The target is a bacterial glutaredoxin.

Target sequence: MTDDSQARIAQLVKENEVLLFMKGTPLFPQCGFSSKAISILDHLGVDYGTVDVLQDQGIRQGIKQFSDWPTIPQLYVKGEFVGGSDIMMEMYEAGELHTLFAKGAAA

Starting nanobody, numbered sequentially along the chain: EVQLVESGGGLVQPGRSLTLSCAASGFTVSLWSMGWYRQAPGKQRELVAALKGGRFNYADSVKGRFTISRDNAKNSIYLQMNSLRPEDTALYYCAAANSSNVDRIYWGQGTQVTVSS

Computed backbone of the complex, before any changes:
């Protein structure tokens, strides 16, 4: 196993303004936490990309090292780690996710 | 260029049926995840039904009433909506997601379904 996962992840988060690493896909989430994260993003109506870590074990393990965060899903906005599903829900309920995406949309 | 064009929406009475169509271009529907979302006035967009490689995903509120299907020859998907209720009133969007390095949802412009007496 090589360290190319860090470079691949860095490129992915750089190339995608809003990116969610998740188990499964938006139309077929494979765990409840990933399903919750997708529901939040869909509710906000933002344009986002996803990476299914179940299809790439290098990314699955590498993303935990990349963010120093032990769980999936993981949300990145403008290349910066924001949090997992619990943090996303807290920020959503506080209106903070909407504000974060509005700043990105203004760019 | 990925394009999704919905059709088949309209005004129908409760208990009736309606079939939505989505014609896709720029990709092969059999290779992607395909689905239908809806957004009612004042509400958020929600997944209704999805299809990939023989697997199906339905929202609980539509199970047993709605059926998603695919026609590979026409590069299209459909949503058969039976036993329609006023709460099914929404703008219905066709959605597609690529299963490559990064899945991105592509959206159509939507077709309006109104269920009312």
């Amino acid at each position: 196993m090589t360290d190319d996962s860090q470079a691949r992840i860095a490129q992915l988060v750089k190339e995608n303004e809003v990116l969610l690493f998740m188990k499964g896909t938006p139309l077929f989430p494979q765990c409840g936490f990933s399903s919750k994260a997708i529901s939040i993003l869909d509710h906000l109506g933002v344009d986002y990309g996803t990476v299914d870590v179940l299809q790439d074990q290098g990314i699955r393990q590498g993303i935990k090292q990349f963010s120093d965060w032990p769980t999936i899903p993981q949300l990145y906005v403008k290349g910066e780690f924001v949090g997992g599903s619990d943090i996303m829900m807290e920020m959503y309920e506080a209106g903070e996710l909407h504000t974060l995406f509005a700043k990105g949309a203004a760019a | 260029e990925v394009q999704l064009v919905e059709s088949g929406g309209g005004l129908v009475q409760p208990g009736r049926s309606l079939t939505l169509s989505c014609a896709a271009s720029g990709f092969t529907v059999s290779l992607w995840s395909m689905g239908w979302y809806r957004q009612a006035p004042g509400k958020q967009r929600e997944l209704v039904a999805a299809l990939k490689g023989g697997r199906f995903n339905y929202a609980d509120s539509v199970k047993g009433r709605f059926t998603i299907s695919r026609d590979n020859a026409k590069n299209s998907i459909y949503l058969q909506m039976n036993s329609l209720r006023p709460e099914d009133t929404a703008l219905y969007y066709c959605a597609a997601a690529n299963s490559s390095n990064v899945d991105r949802i592509y959206w159509g412009q939507g077709t309006q379904v109104t269920v009312s007496s």

Every structure and effect on binding described here comes from computation rather than experiment.

## Trial 1: F56T+R104Q

Q: The binder's F56, in CDR2, grazes target F28, while R104, in CDR3, hydrogen-bonds to target N16. What does F56T+R104Q do?

A: The variant is expected to be a much weaker binder, so the starting nanobody remains the working design. No reliable pose emerges, and the cause could be the lost ring, the lost positive charge or both.

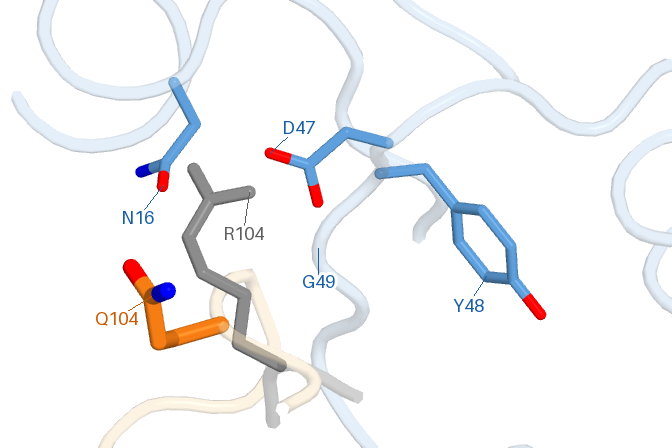
R104Q is laid onto the earlier pose, with the old side chain gray, the new one orange and target N16 and D47 blue. In every panel, a dashed line is a polar contact in that particular model; the text counts only contacts that most of the models share.

## Trial 2: M34F+A50M

Q: M34 in CDR1 brushes target L27, and A50 in CDR2 rests against target L27 and F28. How does M34F+A50M fare?

A: A much weaker binder is expected, and it cannot be placed with confidence. Methionine suits hydrophobic neighbours chemically, but it may be too long for the space alanine occupies.

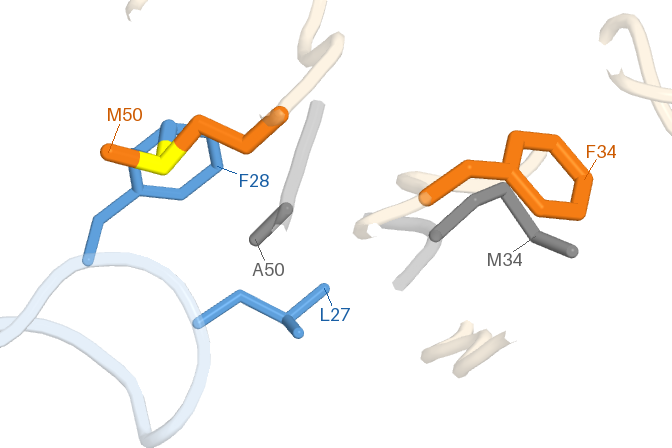
A50M and M34F are shown beside target L27 and F28.

## Trial 3: S33A+N101I

Q: S33 in CDR1 lies against target L27, and N101 in CDR3 just reaches target T50 and V51. What follows from S33A+N101I?

A: This is expected to be a stronger binder and becomes the working design. A33 keeps the L27 contact, while I101 adds light contacts with target R8 and L12. Nonpolar side chains probably suit the nearby leucines and valine better, though either replacement could be responsible.

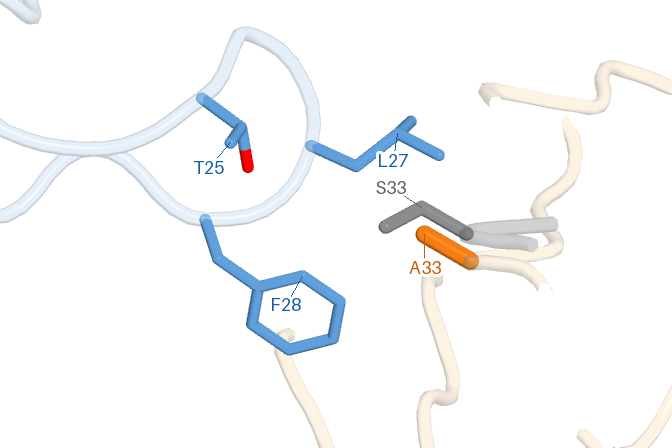
S33A is shown with target T25, L27 and F28.

## Trial 4: A50W+R55M

Q: In CDR2, A50 contacts target L27 and F28, and R55 also leans on F28. What is the effect of A50W+R55M?

A: The pair is expected to give a much weaker binder, with no dependable pose. Position 50 is again enlarged, which suggests crowding, although losing the arginine may also matter.

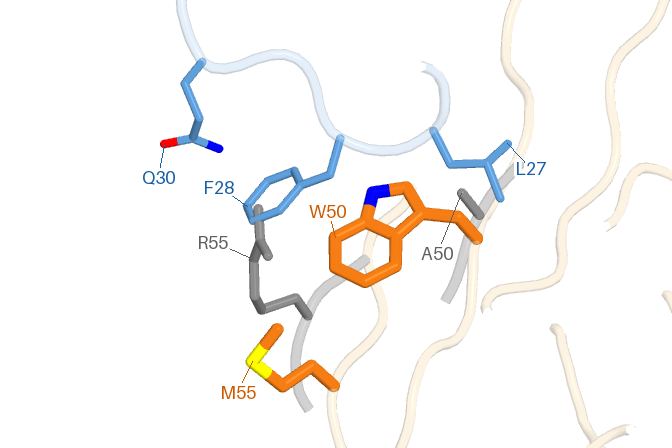
A50W and R55M appear near target L27, F28 and Q30.

## Trial 5: F56T+V102G

Q: Binder F56 skims target F28, and V102 in CDR3 sits against target L19 and G49. What happens with F56T+V102G?

A: The expectation is a much weaker binder, and its placement is uncertain. Glycine removes valine's packing surface and may loosen the loop, but F56T, shared with trial 1, is also a suspect.

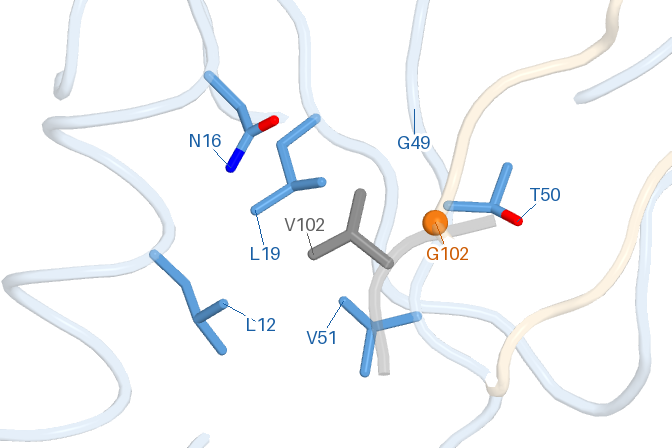
V102G is laid onto the earlier pose near target L19 and G49.

## Trial 6: L51F+F56L+R104E

Q: L51 and F56 in CDR2 lightly touch target F28. Binder R104 now contacts target G49 and forms a salt bridge with D47, alongside its bond to N16. What does L51F+F56L+R104E bring?

A: It is expected to be a much weaker binder and has no trustworthy pose. Glutamate plausibly repels target D47, and the CDR2 replacements may add to the cost.

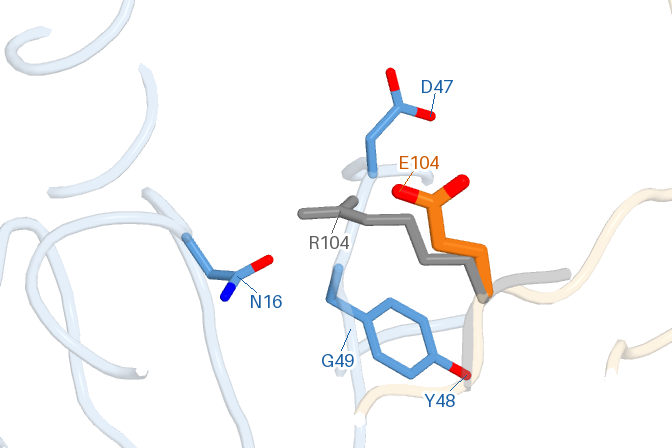
R104E is shown with target N16, D47 and G49.

## Trial 7: R55Q+F56I+N57D

Q: In CDR2, R55 and N57 press on target F28 while F56 grazes it, and N57 hydrogen-bonds to the target's L27 backbone. How does R55Q+F56I+N57D compare?

A: A much weaker binder is expected, with no convincing complex. Aspartate lacks asparagine's hydrogen-bond donor and brings a charge to a nonpolar patch. Three adjacent replacements might also reshape the loop.

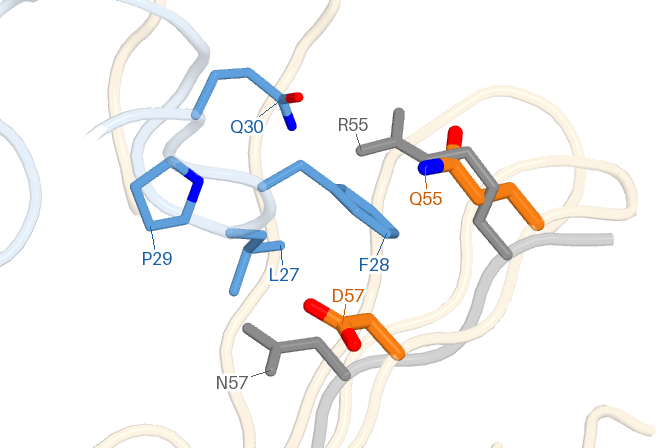
N57D and R55Q appear beside target L27 and F28.

## Trial 8: A33M+V102W

Q: Binder A33 meets target L27, and binder V102 meets target L19 and G49. What comes of A33M+V102W?

A: This variant is expected to be a much weaker binder and cannot be positioned reliably. Both side chains grow where contact already exists, so either could push the surfaces apart.

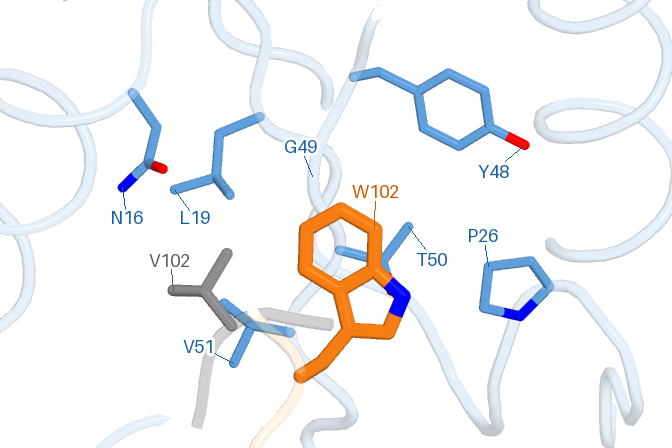
V102W is laid onto the earlier pose beside target L19 and G49.

## Trial 9: L51I+D103F

Q: Binder L51 brushes target F28, and D103 in CDR3 shares a backbone-to-backbone hydrogen bond with target T50. What does L51I+D103F do?

A: The result is expected to be a stronger binder, and both replacements enter the working design. F103 keeps the backbone bond and adds packing against target T25, while I51 still only brushes F28. The added packing is a plausible reason, though an effect of I51 on loop shape cannot be excluded.

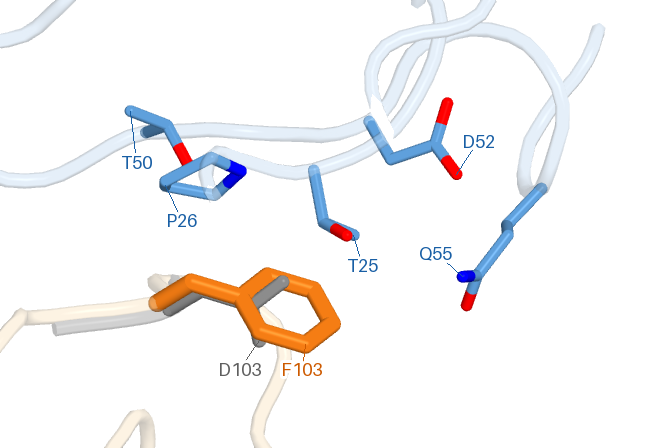
D103F is shown with target T25, P26 and T50.

## Trial 10: S99L+V102T

Q: In CDR3, S99 has no lasting target contact, while V102 now lies against target N16, L19 and G49. How does S99L+V102T turn out?

A: It is expected to be a much weaker binder, without a reliable pose. Threonine resembles valine in shape, so its hydroxyl may be costly to bury. Alternatively, L99 may disturb the loop.

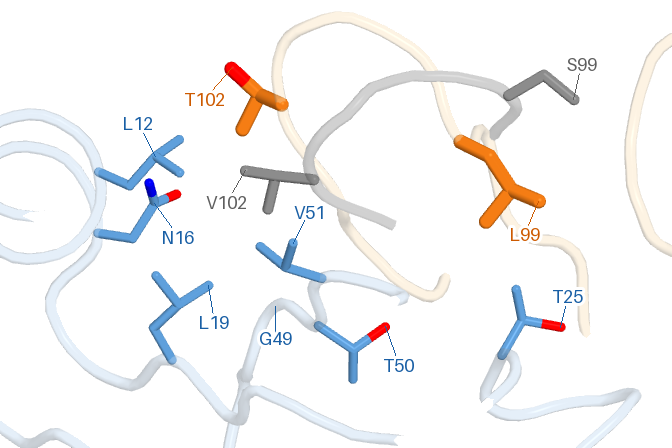
V102T and S99L are laid onto the earlier pose near target N16, L19 and G49.

## Trial 11: I51W+R55H

Q: Target F28 is touched lightly by binder I51 and more fully by binder R55. What changes with I51W+R55H?

A: A weaker binder is expected. Both new rings only skim F28, suggesting that histidine lacks arginine's reach and tryptophan does not make up for it.

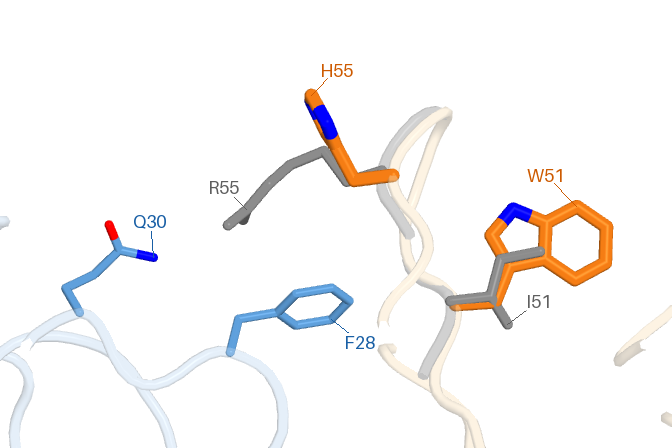
R55H and I51W appear with target F28 and Q30.

## Trial 12: N57W+I101Y+F103T

Q: Binder N57 bonds to the target's L27 backbone and contacts F28. In CDR3, I101 now rests on target V51 and I59, and F103 on target T25. What is the effect of N57W+I101Y+F103T?

A: The variant is expected to be a stronger binder and takes over as the working design. Y101 lies against target L12, V51 and D56 and hydrogen-bonds to D56. T103 meets target P26 and retains the backbone bond to T50, while W57 loses the L27 bond and only grazes F28.

Elsewhere, framework Q44 gains a hydrogen bond to target Y92, binder I105 moves from target P26 to Y48, and binder V102 leaves target L19. Tyrosine's combination of ring and hydroxyl may outweigh the losses, but its contribution is not isolated.

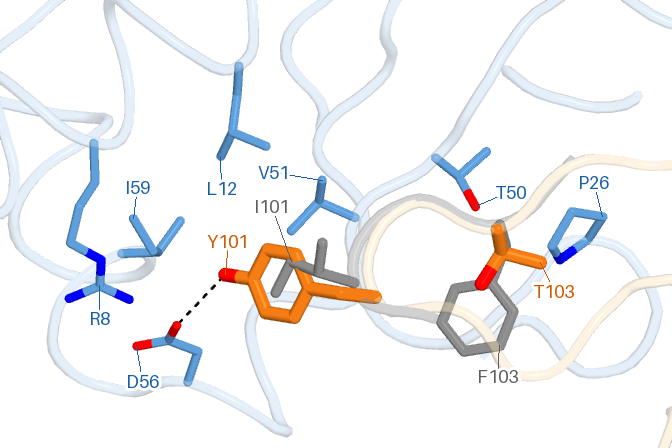
I101Y and F103T are shown with target L12, P26, T50, V51 and D56.

## Trial 13: Y101N+R104H

Q: Binder Y101 engages target L12, V51 and D56, and binder R104 forms a salt bridge with target D47. What follows from Y101N+R104H?

A: Here a much weaker binder is expected. N101 just reaches target T50 and V51, while H104 contacts target G49 and bonds to the Y48 backbone. These contacts probably cannot repay the loss of the tyrosine's interactions, the salt bridge and binder Q44's bond to target Y92.

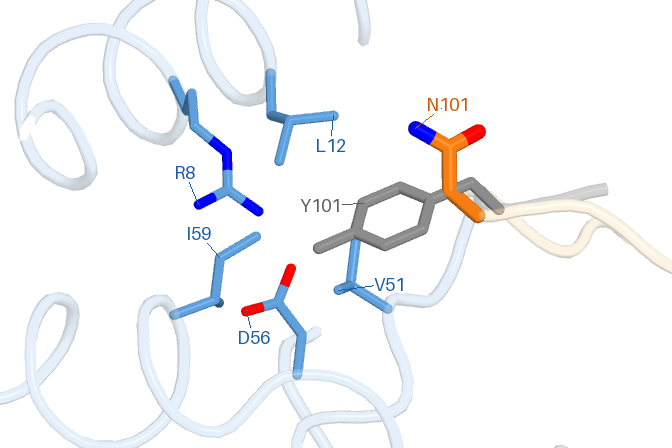
Y101N appears near target L12, V51 and D56.

## Trial 14: A97V+R104Y

Q: In CDR3, A97 touches target L27 and R104 pairs with target D47. How does A97V+R104Y fare?

A: It is expected to be a weaker binder. V97 adds contact with target P26, and Y104 bonds to target N16 while resting on Y48 and G49. However, the salt bridge goes, and binder Q44 and T103 lose their Y92 bond and P26 contact with the target. Those losses seem to outweigh the gains.

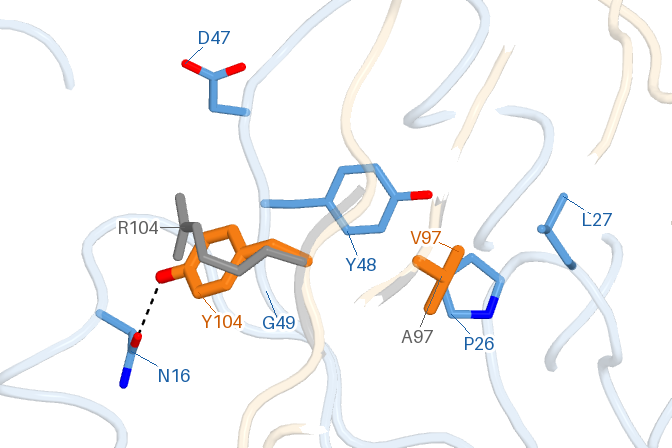
R104Y and A97V are shown with target N16, P26, L27, D47 and Y48.

## Trial 15: R55V+Y101F+R104E

Q: Binder R55 leans on target F28, Y101 bonds to target D56, and R104 pairs with target D47. What does R55V+Y101F+R104E do?

A: The combination is expected to make a much weaker binder, whose pose is unresolved. Each replacement offers a possible cause: valine is short, phenylalanine lacks the bonding hydroxyl, and glutamate reverses the charge facing D47.

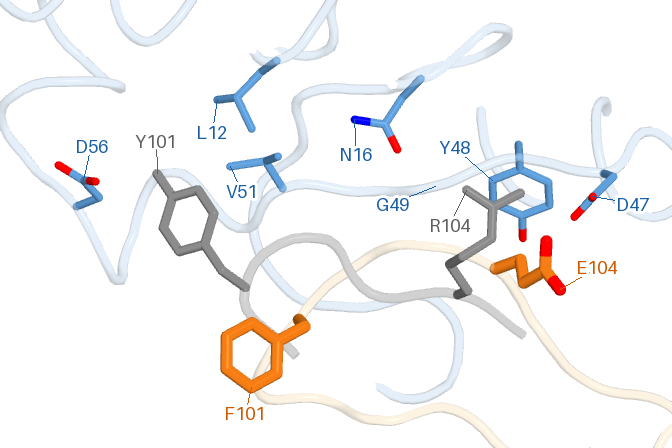
Y101F and R104E are laid onto the earlier pose near target D47 and D56.

## Trial 16: V102E+T103L+R104W

Q: Along CDR3, V102 contacts target G49, T103 meets target P26 and T50, and R104 pairs with target D47. What happens with V102E+T103L+R104W?

A: A much weaker binder is expected, and no credible pose results. Adding an acid and removing a base near D47 is probably unfavorable, and the extra bulk may hinder backbone pairing with T50.

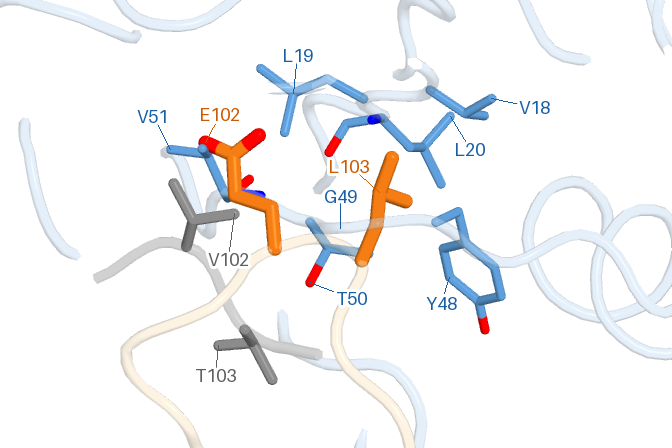
T103L and V102E are laid onto the earlier pose beside target L19, G49 and T50.

## Trial 17: I51L+R104F

Q: Binder I51 skims target F28, and binder R104 makes the salt bridge to target D47. How does I51L+R104F compare?

A: This one is expected to be a weaker binder. L51 still skims F28, and F104 settles on target Y48 and G49. Binder T103 gains a further hydrogen bond to target T50, and I105 regains target P26. The missing salt bridge is a likely cost, although reverting position 51 may contribute.

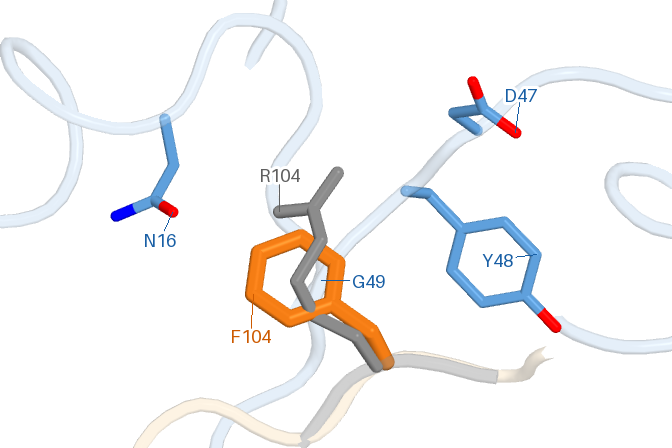
R104F appears with target D47, Y48 and G49.

## Trial 18: G35A+I51Y

Q: G35 in CDR1 just reaches target L27, and binder I51 brushes target F28. What comes of G35A+I51Y?

A: The expectation is a much weaker binder. A35 now presses on L27 and binder I105 on target P26, while Y51 only brushes F28. Binder A33 and L47 lose their packing on target F28 and L27, respectively, and Q44 loses its bond to target Y92. The added bulk may shift how the nanobody sits.

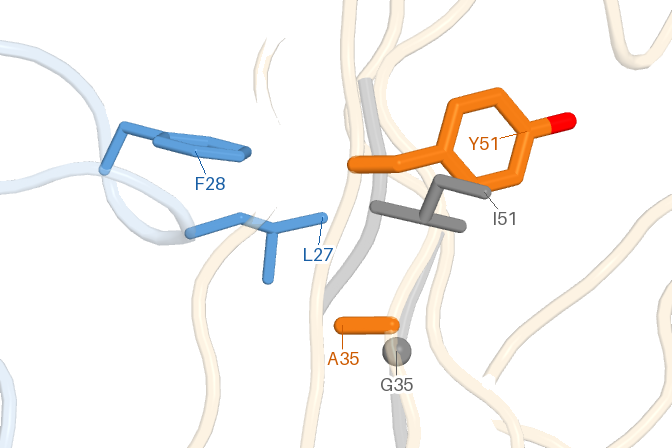
G35A and I51Y are shown beside target L27 and F28.

## Trial 19: Y101R+T103G+R104L

Q: Binder Y101 contacts target L12, V51 and D56, T103 meets target P26 and T50, and R104 pairs with target D47. What does Y101R+T103G+R104L bring?

A: It is expected to be a much weaker binder, with no secure placement. Arginine could in principle pair with D56, but losing the ring and the D47 salt bridge while loosening the backbone probably costs more.

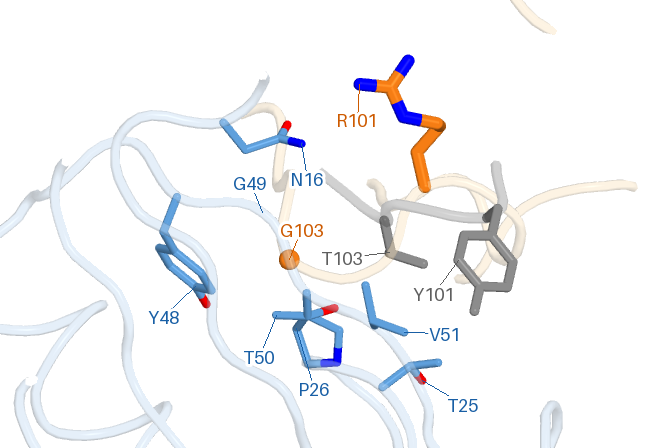
Y101R and T103G are laid onto the earlier pose near target P26, T50 and V51.

## What the target wants

The best design is the working design from trial 12. It differs from the start by S33A+L51I+N57W+N101Y+D103T and is expected to be a much stronger binder.

Final sequence: EVQLVESGGGLVQPGRSLTLSCAASGFTVSLWAMGWYRQAPGKQRELVAAIKGGRFWYADSVKGRFTISRDNAKNSIYLQMNSLRPEDTALYYCAAANSSYVTRIYWGQGTQVTVSS

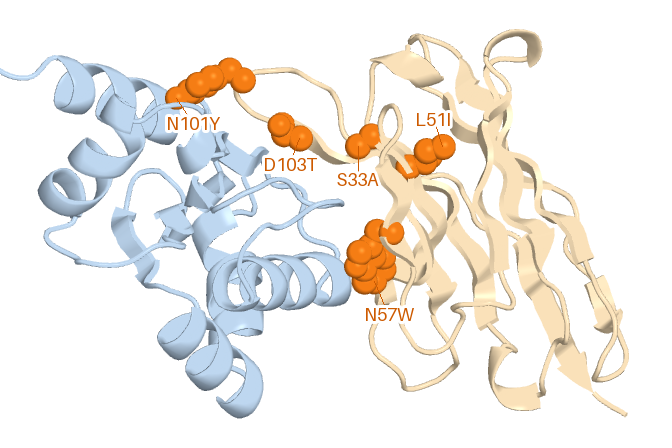
The final complex shows the target in pale blue, the binder in pale orange and the side chains that differ from the start as orange spheres.

Because every trial combines replacements, preferences at single positions are inferences. Around target L27 and F28, the predictions favor small binder residues: alanine at 33, 50 and 97 and glycine at 35. The long side chains of binder K52 and R55 lie against F28, with isoleucine nearby at 51. The framework extends the interface, with L47 on target L27, Q44 on target H43 and Y92, and W107 on target D42.

In CDR3, the predictions favor tyrosine at 101 to cover target L12 and V51 and bond to D56, valine at 102 against target G49, arginine at 104 opposite target D47, and isoleucine at 105 on target Y48. Position 103 supplies a backbone bond to target T50 that persists with aspartate, phenylalanine or threonine.

The predictions disfavor variants that enlarge the small residues around target L27 and F28, put an aromatic ring at binder position 51, or replace binder R55, F56, Y101 or V102. They also disfavor every variant that gives up R104, even when its substitute makes new contacts.